Client: My target is a DUF6573 family protein from the Bacillus cereus group, possibly just one domain of it: MNSLFGPAIHTYTRAEAIADGSLIDISNTAKEAGITIPIAITKRVFDFMVDNESEKDPVAMDWKTYDICSMLVYAAKRLPGNSEMLYPIVRICNGEESNVNLKATILGGDNGEPVFTVSLPDED

The starting binder is a nanobody: EVQLVESGGGLVQPGGSLRLSCAASGRTDSIYGMGWFRQAPGKGRELVASIKWSDDTTYYPDSVEGRFTISRDNAKRMVYLQMNSLRAEDTAVYYCAAKARDSGGFARYYWGQGTQVTVSS

Predicted complex (target, then binder):
């Protein structure tokens, strides 16, 4: 009697998304802002908020990453218990400021642990 | 709100030194990073030094590493930039910057008015 089930479908993991650049792990920066669970931003958030200038200044990119984390902490204290939230942040590009929203989602990671993913509001 | 005031700029000969100071006042308990930026005529602002408030980790771009040193005095709410071995290309307006929360709770960059550094014989 052969198996009635085909081979297992490989699921696309969070680790694979980080390895291929679809997610950028920012957990080290987040720890300094008070976030103790793993956190990543999508490639779209990275391009929009962090690597958004022609000069690739890693210190400026670190400050922009830190701001994403610190503002999430501020917002999360006011919206406890939500698995998904929008939060406002000031975007800086070429010295210009604009108000934008980011979406933070808390879901199970590859091992069931809670993880944050930050995306643009129109991302799935 | 955070207010930043720079001082210590001036005219100096190549190879000389200057020390810039930045005094922070107002809502300084919300600061989580500070840095020095510079802007030469016709160019954008560029970072020259930064310091993380939580652990004093510093960063310098290659153009100034080994010559510039950022430091702070937390009790006096002061940040300093020691500039050694100055070159003509260091001529710029130098700005102190802070990442802090505004009165509405938004994280923003705060900037001083700048202090001119001119390196010329």
């Amino acid at each position: 009697m052969n198996s009635l089930f085909g081979p297992a479908i490989h699921t696309y993991t969070r680790a694979e998304a980080i390895a291929d650049g679809s997610l950028i792990d920012i957990s080290n920066t987040a720890k300094e802002a008070g976030i103790t669970i793993p956190i990543a931003i999508t490639k779209r958030v990275f391009d929009f908020m962090v690597d958004n200038e022609s000069e690739k200044d890693p210190v400026a990119m670190d400050w922009k990453t830190y701001d994403i984390c610190s503002m999430l902490v501020y917002a999360a204290k006011r919206l406890p218990g939500n698995s998904e939230m929008l939060y406002p942040i000031v975007r800086i590009c070429n010295g210009e400021e604009s108000n934008v929203n980011l979406k933070a989602t808390i879901l199970g990671g590859d091992n069931g642990e809670p993880v944050f993913t930050v995306s643009l509001p129109d991302e799935d | 709100e955070v207010q930043l005031v720079e001082s210590g700029g001036g005219l100096v000969q190549p190879g000389g030194s200057l020390r810039l100071s930045c005094a922070a006042s107002g809502r300084t308990d919300s600061i989580y990073g500070m840095g020095w930026f510079r802007q030469a005529p016709g160019k954008g602002r560029e970072l020259v030094a930064s310091i993380k408030w939580s652990d004093d980790t510093t960063y310098y771009p290659d153009s100034v590493e080994g010559r510039f040193t950022i430091s702070r005095d937390n009790a006096k709410r002061m940040v300093y930039l020691q500039m050694n071995s100055l070159r003509a290309e260091d001529t710029a307006v130098y700005y102190c910057a802070a990442k802090a929360r505004d009165s509405g709770g938004f994280a923003r960059y705060y900037w001083g008015q700048g202090t001119q550094v001119t390196v010329s014989s």

Where does it sit?

Consultant: On a helical stretch of the target carrying Val59, Trp63 and Asp67, and on nearby strand residues such as Val90 and Ile92. The binder's CDR3 lies over Trp63 and the strands, while CDR2 meets the acidic Glu32 and Asp62. Each chain is numbered sequentially, with no antibody scheme. All structures and binding changes here come from a computer model judging predicted interfaces, so none is measured.

Client: What does p.Lys99Leu do in CDR3?

Consultant: It gives a better predicted binder and becomes the current lead. Lys99 packs on the target's Trp63 and forms a salt bridge with Asp67; leucine keeps only the packing. The pose shifts: binder Tyr32 settles against Asp62 and Trp63, moving its hydrogen bond from Asp67 to Asp62, while binder Tyr59 and Arg101 each give up a contact. An uncharged side chain probably suits the broad tryptophan ring.

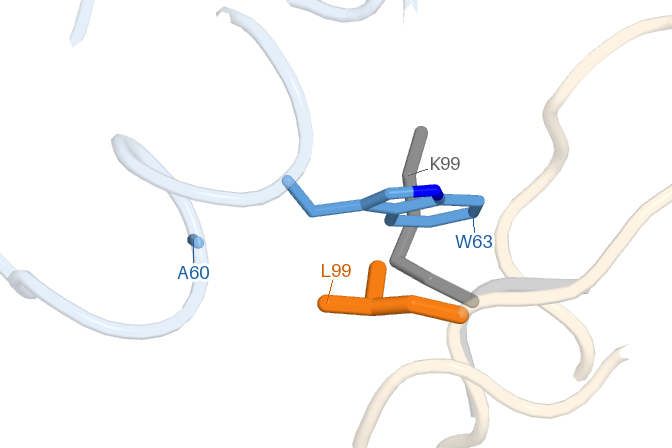
The p.Lys99Leu swap near target Ala60 and Trp63, old binder overlaid on the new pose, with the old side chain gray, the new orange and target residues blue. Each close-up shows one of several predicted models, with close polar atoms joined by dashes; the text goes by what most predictions agree on, which may be fewer bonds.

Client: And p.Arg108Tyr + p.Tyr109Asn, also in CDR3?

Consultant: That design is a far poorer predicted binder. In the current lead, Arg108 forms a salt bridge with the target's Glu97, and Tyr109 packs on Ile92 and hydrogen-bonds to Glu97 through backbone. The variant has no reliable pose. Losing the charge or the bulk could matter, but I can't separate the swaps.

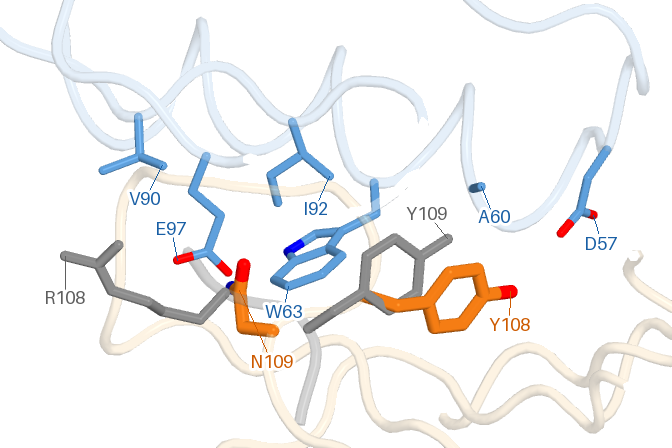
The p.Arg108Tyr + p.Tyr109Asn swaps on the earlier pose, near target Val90, Ile92 and Glu97.

Client: How about p.Tyr109Arg?

Consultant: A better predicted binder, and now the current lead. Arginine keeps the tyrosine's contacts with Ile92 and Glu97 and adds a salt bridge to the target's Glu53, while binder Arg108 gains packing on Val90. Arginine's long stem can pack while its tip pairs with an acid, which apparently outweighs the like charge of target Lys64 nearby.

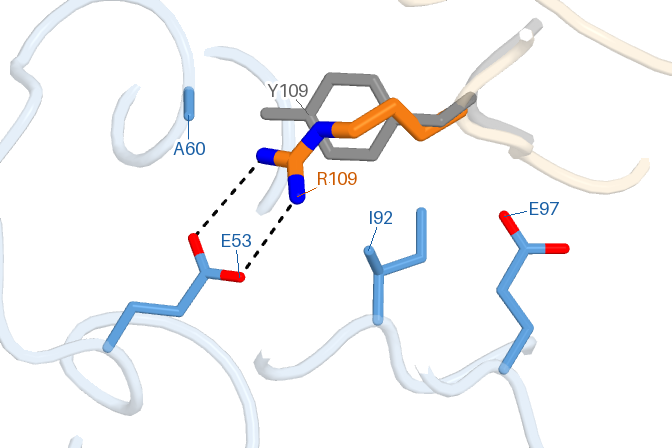
The p.Tyr109Arg swap with target Glu53, Ile92 and Glu97.

Client: What about p.Phe106Leu in the same loop?

Consultant: Predicted binding is about the same, so Phe106 stays. The ring spans the target's Met71, Pro88, Ile89 and Val90; leucine reaches only Val90, which binder Arg108 stops packing on. The contacts don't explain why this costs so little.

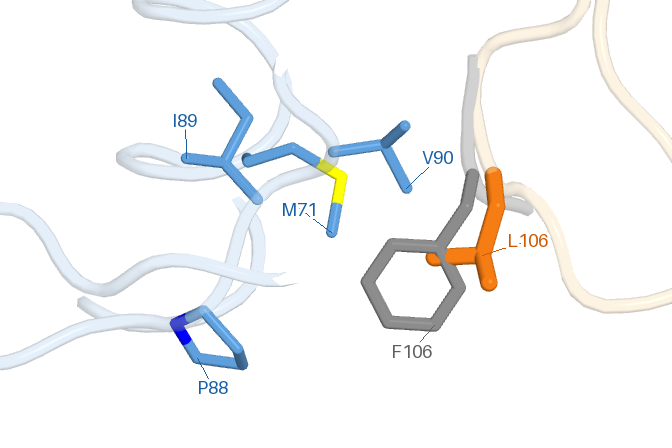
The p.Phe106Leu swap with target Met71, Pro88, Ile89 and Val90.

Client: In CDR2, p.Ser50Gln?

Consultant: This makes a much poorer predicted binder. Ser50 hydrogen-bonds to the target's Asp57 and sits against Val59. With glutamine the model cannot place the binder with confidence, so crowding by the longer side chain is only my inference.

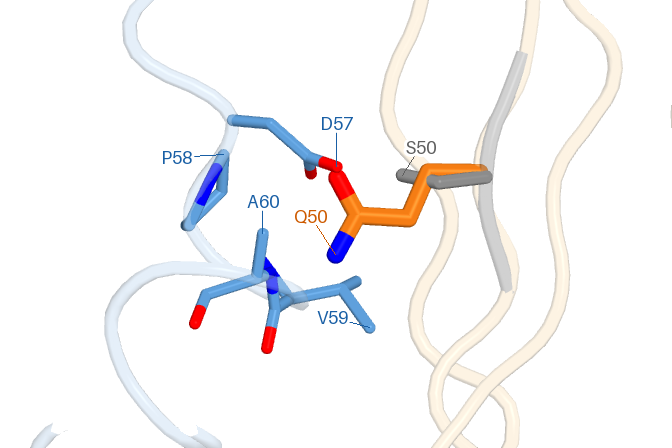
The p.Ser50Gln swap on the earlier pose, near target Asp57 and Val59.

Client: In CDR1, p.Tyr32Thr?

Consultant: The result is a poorer predicted binder. Tyrosine lies against the target's Asp62 and Trp63, whereas threonine contacts only Trp63, albeit with a hydrogen bond. Binder Leu99 also loses its packing on Ala60, and Arg108 on Val90. Threonine may be too short to fill the space.

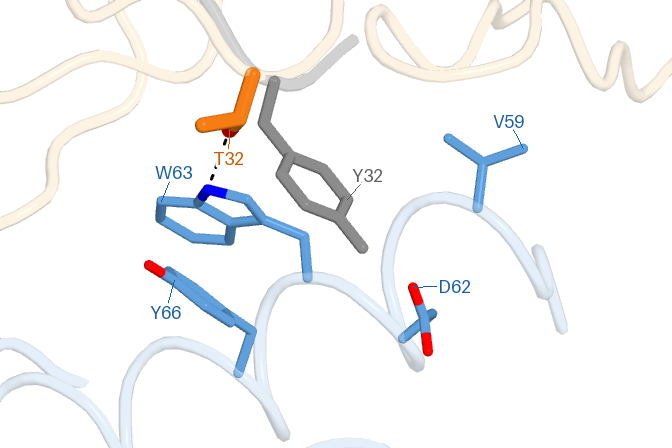
The p.Tyr32Thr swap with target Asp62, Trp63 and Tyr66.

Client: And p.Tyr32Gln?

Consultant: It is neither a better nor a poorer predicted binder, and the current lead stands. Glutamine also loses Asp62 and keeps Trp63, but the binder's other contacts survive. A longer neutral side chain seems able to stand in for the ring.

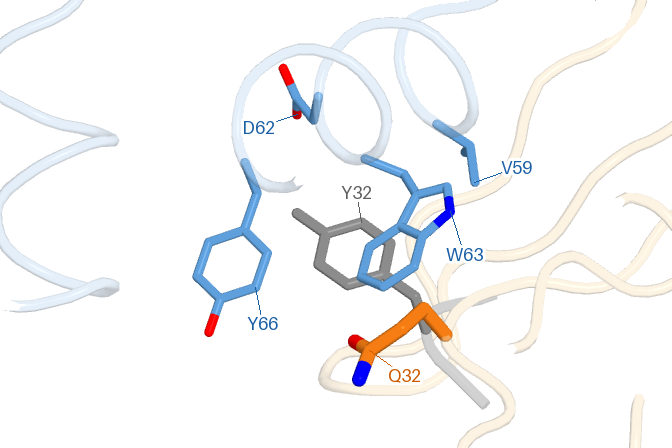
The p.Tyr32Gln swap with target Asp62, Trp63 and Tyr66.

Client: What happens with p.Leu99Arg?

Consultant: We get a far poorer predicted binder. Leu99 rests on the target's Ala60 and Trp63, and arginine yields no trustworthy pose. Together with the original lysine, this suggests that a long, positive side chain fits this largely nonpolar spot badly.

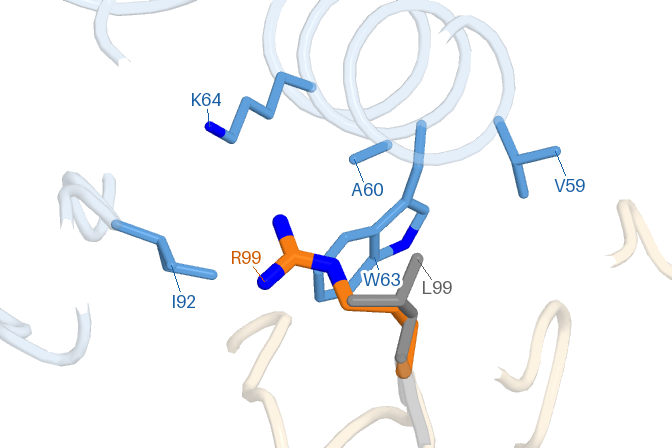
The p.Leu99Arg swap on the earlier pose, near target Ala60, Trp63 and Lys64.

Client: And p.Arg101Gln + p.Ala107Val in CDR3?

Consultant: Together they give a much poorer predicted binder. In the current lead, Arg101 forms a salt bridge with the target's Asp67 and a hydrogen bond with Ser70, while Ala107 fits against Trp63 and Asp67. The variant's placement is uncertain. Glutamine lacks the charge and valine needs more room, so either could be responsible.

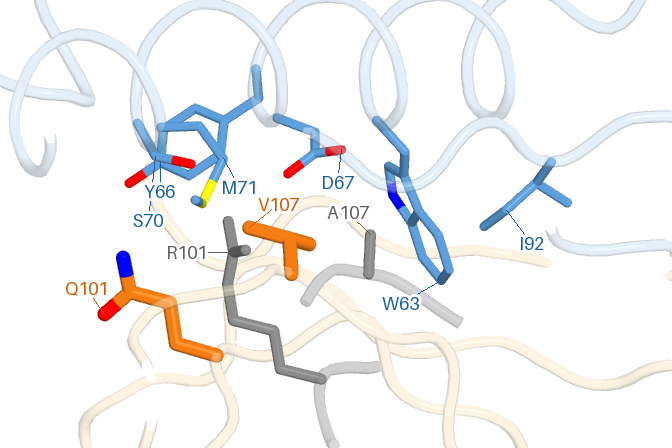
The p.Arg101Gln + p.Ala107Val swaps with target Trp63, Asp67 and Ser70.

Client: How does p.Leu99Ile + p.Arg108Gln fare?

Consultant: It is a far poorer predicted binder. Isoleucine keeps the target's Trp63 but loses Ala60. Glutamine only grazes Val90 and Glu97, where arginine packs on both and pairs with the acid. Binder Lys52, Tyr59 and Arg109 lose contacts too. The missing salt bridge is a plausible cause, though neither swap is tested alone.

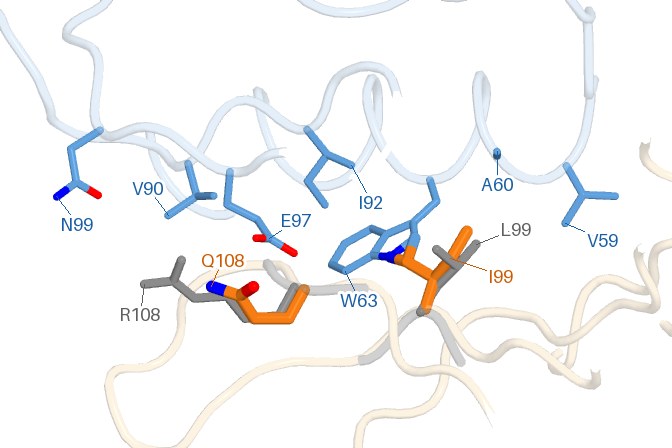
The p.Leu99Ile + p.Arg108Gln swaps with target Ala60, Trp63, Val90 and Glu97.

Client: What about p.Tyr32Glu?

Consultant: A much poorer predicted binder comes out. The tyrosine's packing on target Asp62 and Trp63 gives way to a faint brush with Trp63 and Tyr66. Since similarly sized glutamine is tolerated, the likely trouble is a negative charge near Asp62.

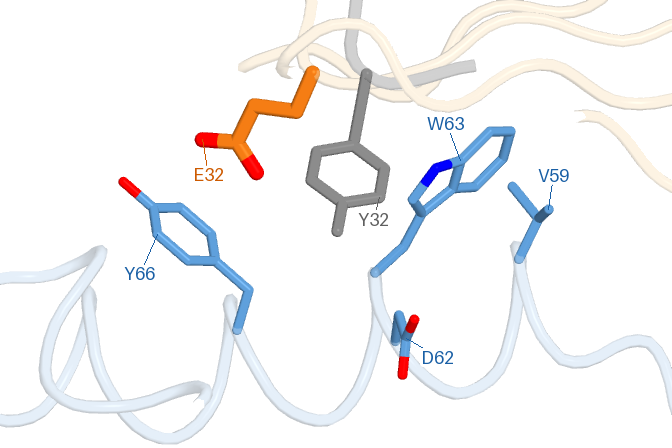
The p.Tyr32Glu swap with target Asp62, Trp63 and Tyr66.

Client: And p.Ala100Ile in CDR3?

Consultant: This design is a far poorer predicted binder. Both side chains hardly reach the target's Trp63, so direct contacts don't explain it. Binder Tyr59 loses its contacts with Asp57 and its hydrogen bond to Glu55, and Phe106 leaves Pro88. Perhaps the branched bulk disturbs the loop's shape.

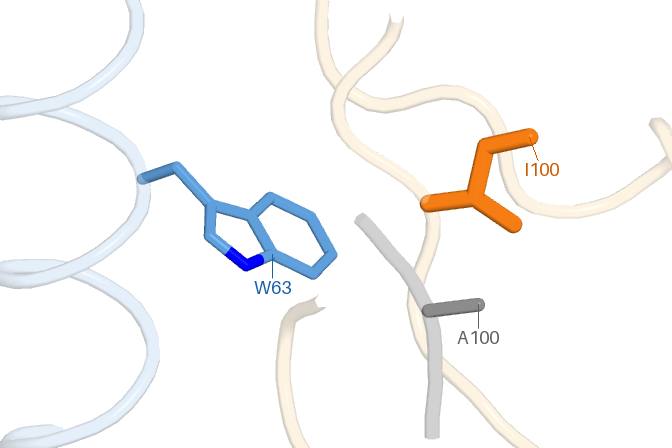
The p.Ala100Ile swap with target Trp63.

Client: What does p.Leu99Thr do?

Consultant: It makes a comparable predicted binder, so Leu99 stays. Threonine holds the target's Trp63 but not Ala60. Binder Tyr32 gains a hydrogen bond to Asp67, while Arg109 loses its salt bridge and Leu47 and Ala107 lose some packing. Position 99 apparently accepts a small polar residue if it is uncharged.

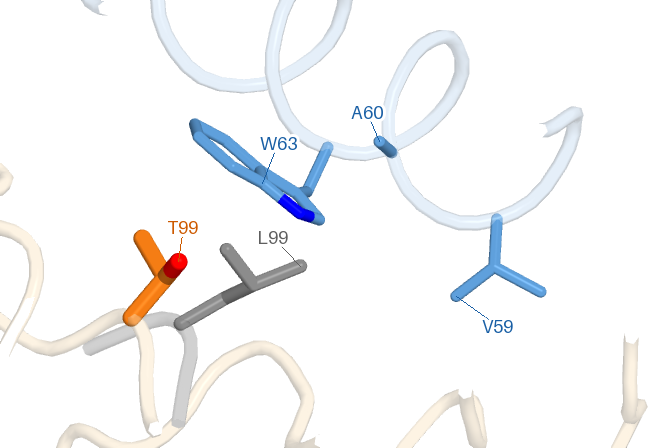
The p.Leu99Thr swap with target Val59, Ala60 and Trp63.

Client: In CDR2, p.Ser54Arg + p.Tyr59Phe?

Consultant: The pair gives a better predicted binder, which becomes the current lead. Ser54 has no stable contact, whereas arginine packs against the target's Glu32 and forms a salt bridge with it. Phenylalanine keeps Pro58 but drops the tyrosine's contacts with Glu55 and Asp57. Elsewhere, binder Leu47 trades packing on Glu55 for a backbone hydrogen bond, Leu99 gains Val59, and Arg108 and Arg109 each lose a contact. The new charge pair may help, but neither swap can take the credit alone.

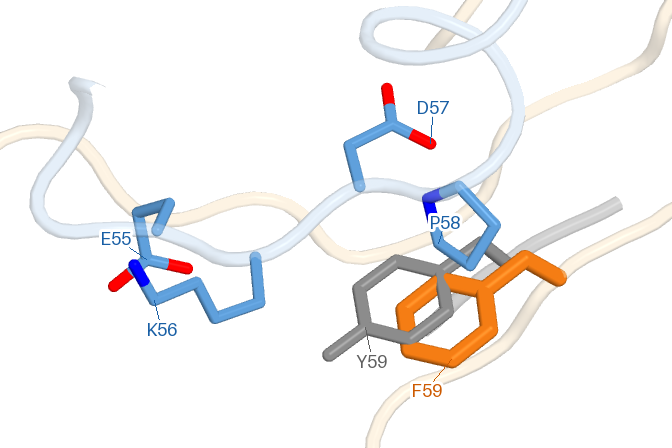
The p.Tyr59Phe swap with target Glu55, Asp57 and Pro58.

Client: And p.Ser50Ala?

Consultant: That is a poorer predicted binder. Alanine still touches the target's Val59 but cannot hydrogen-bond to Asp57. Binder Leu47 loses its bond to Glu55, although Arg101 and Arg109 each gain a contact. Given the glutamine result, this position seems to need both small size and a hydroxyl.

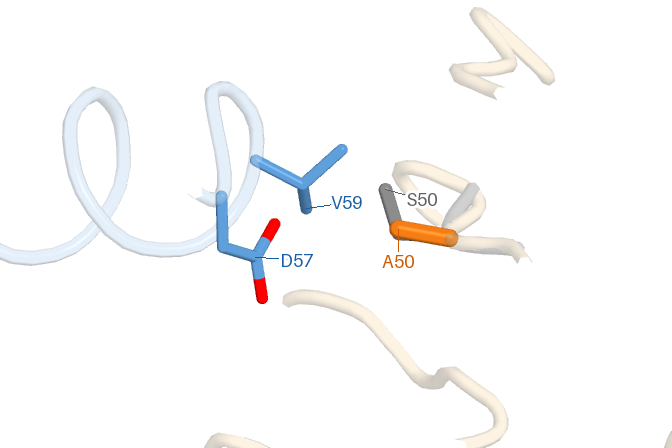
The p.Ser50Ala swap with target Asp57 and Val59.

Client: Which design comes out best overall?

Consultant: The one carrying p.Ser54Arg + p.Tyr59Phe + p.Lys99Leu + p.Tyr109Arg, a far better predicted binder than the start, with a confidently modelled interface: EVQLVESGGGLVQPGGSLRLSCAASGRTDSIYGMGWFRQAPGKGRELVASIKWRDDTTFYPDSVEGRFTISRDNAKRMVYLQMNSLRAEDTAVYYCAALARDSGGFARRYWGQGTQVTVSS

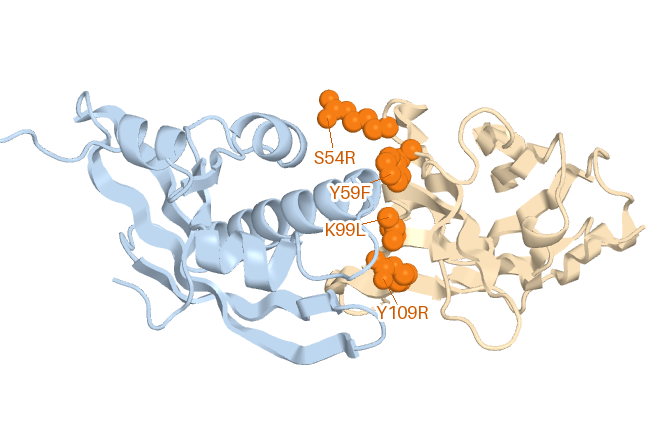
The final complex, target pale blue and binder pale orange, with side chains that differ from the start as orange spheres.

Client: So what does this target want?

Consultant: The predictions favor an uncharged center with positive charges around it. Against the target's Trp63, they favor leucine or threonine at binder position 99 and tyrosine or glutamine at 32. Binder Ser50 supplies a small hydroxyl for Asp57, Phe59 rests on Pro58, and phenylalanine or leucine at 106 covers Val90.

Around that center, binder Lys52 and Arg54 meet the target's Glu32, Lys52 also meets Asp62, Arg101 meets Asp67, and Arg109 meets Glu53. Of these, only Arg109 is tested alone. Arg108 also looks worth keeping, though that evidence comes from paired swaps and its bridge to Glu97 is not among the final contacts.

On the binder, the predictions argue against positive charge at 99, an acid or short threonine at 32, enlarging Ser50 or removing its hydroxyl, and branched bulk at 100.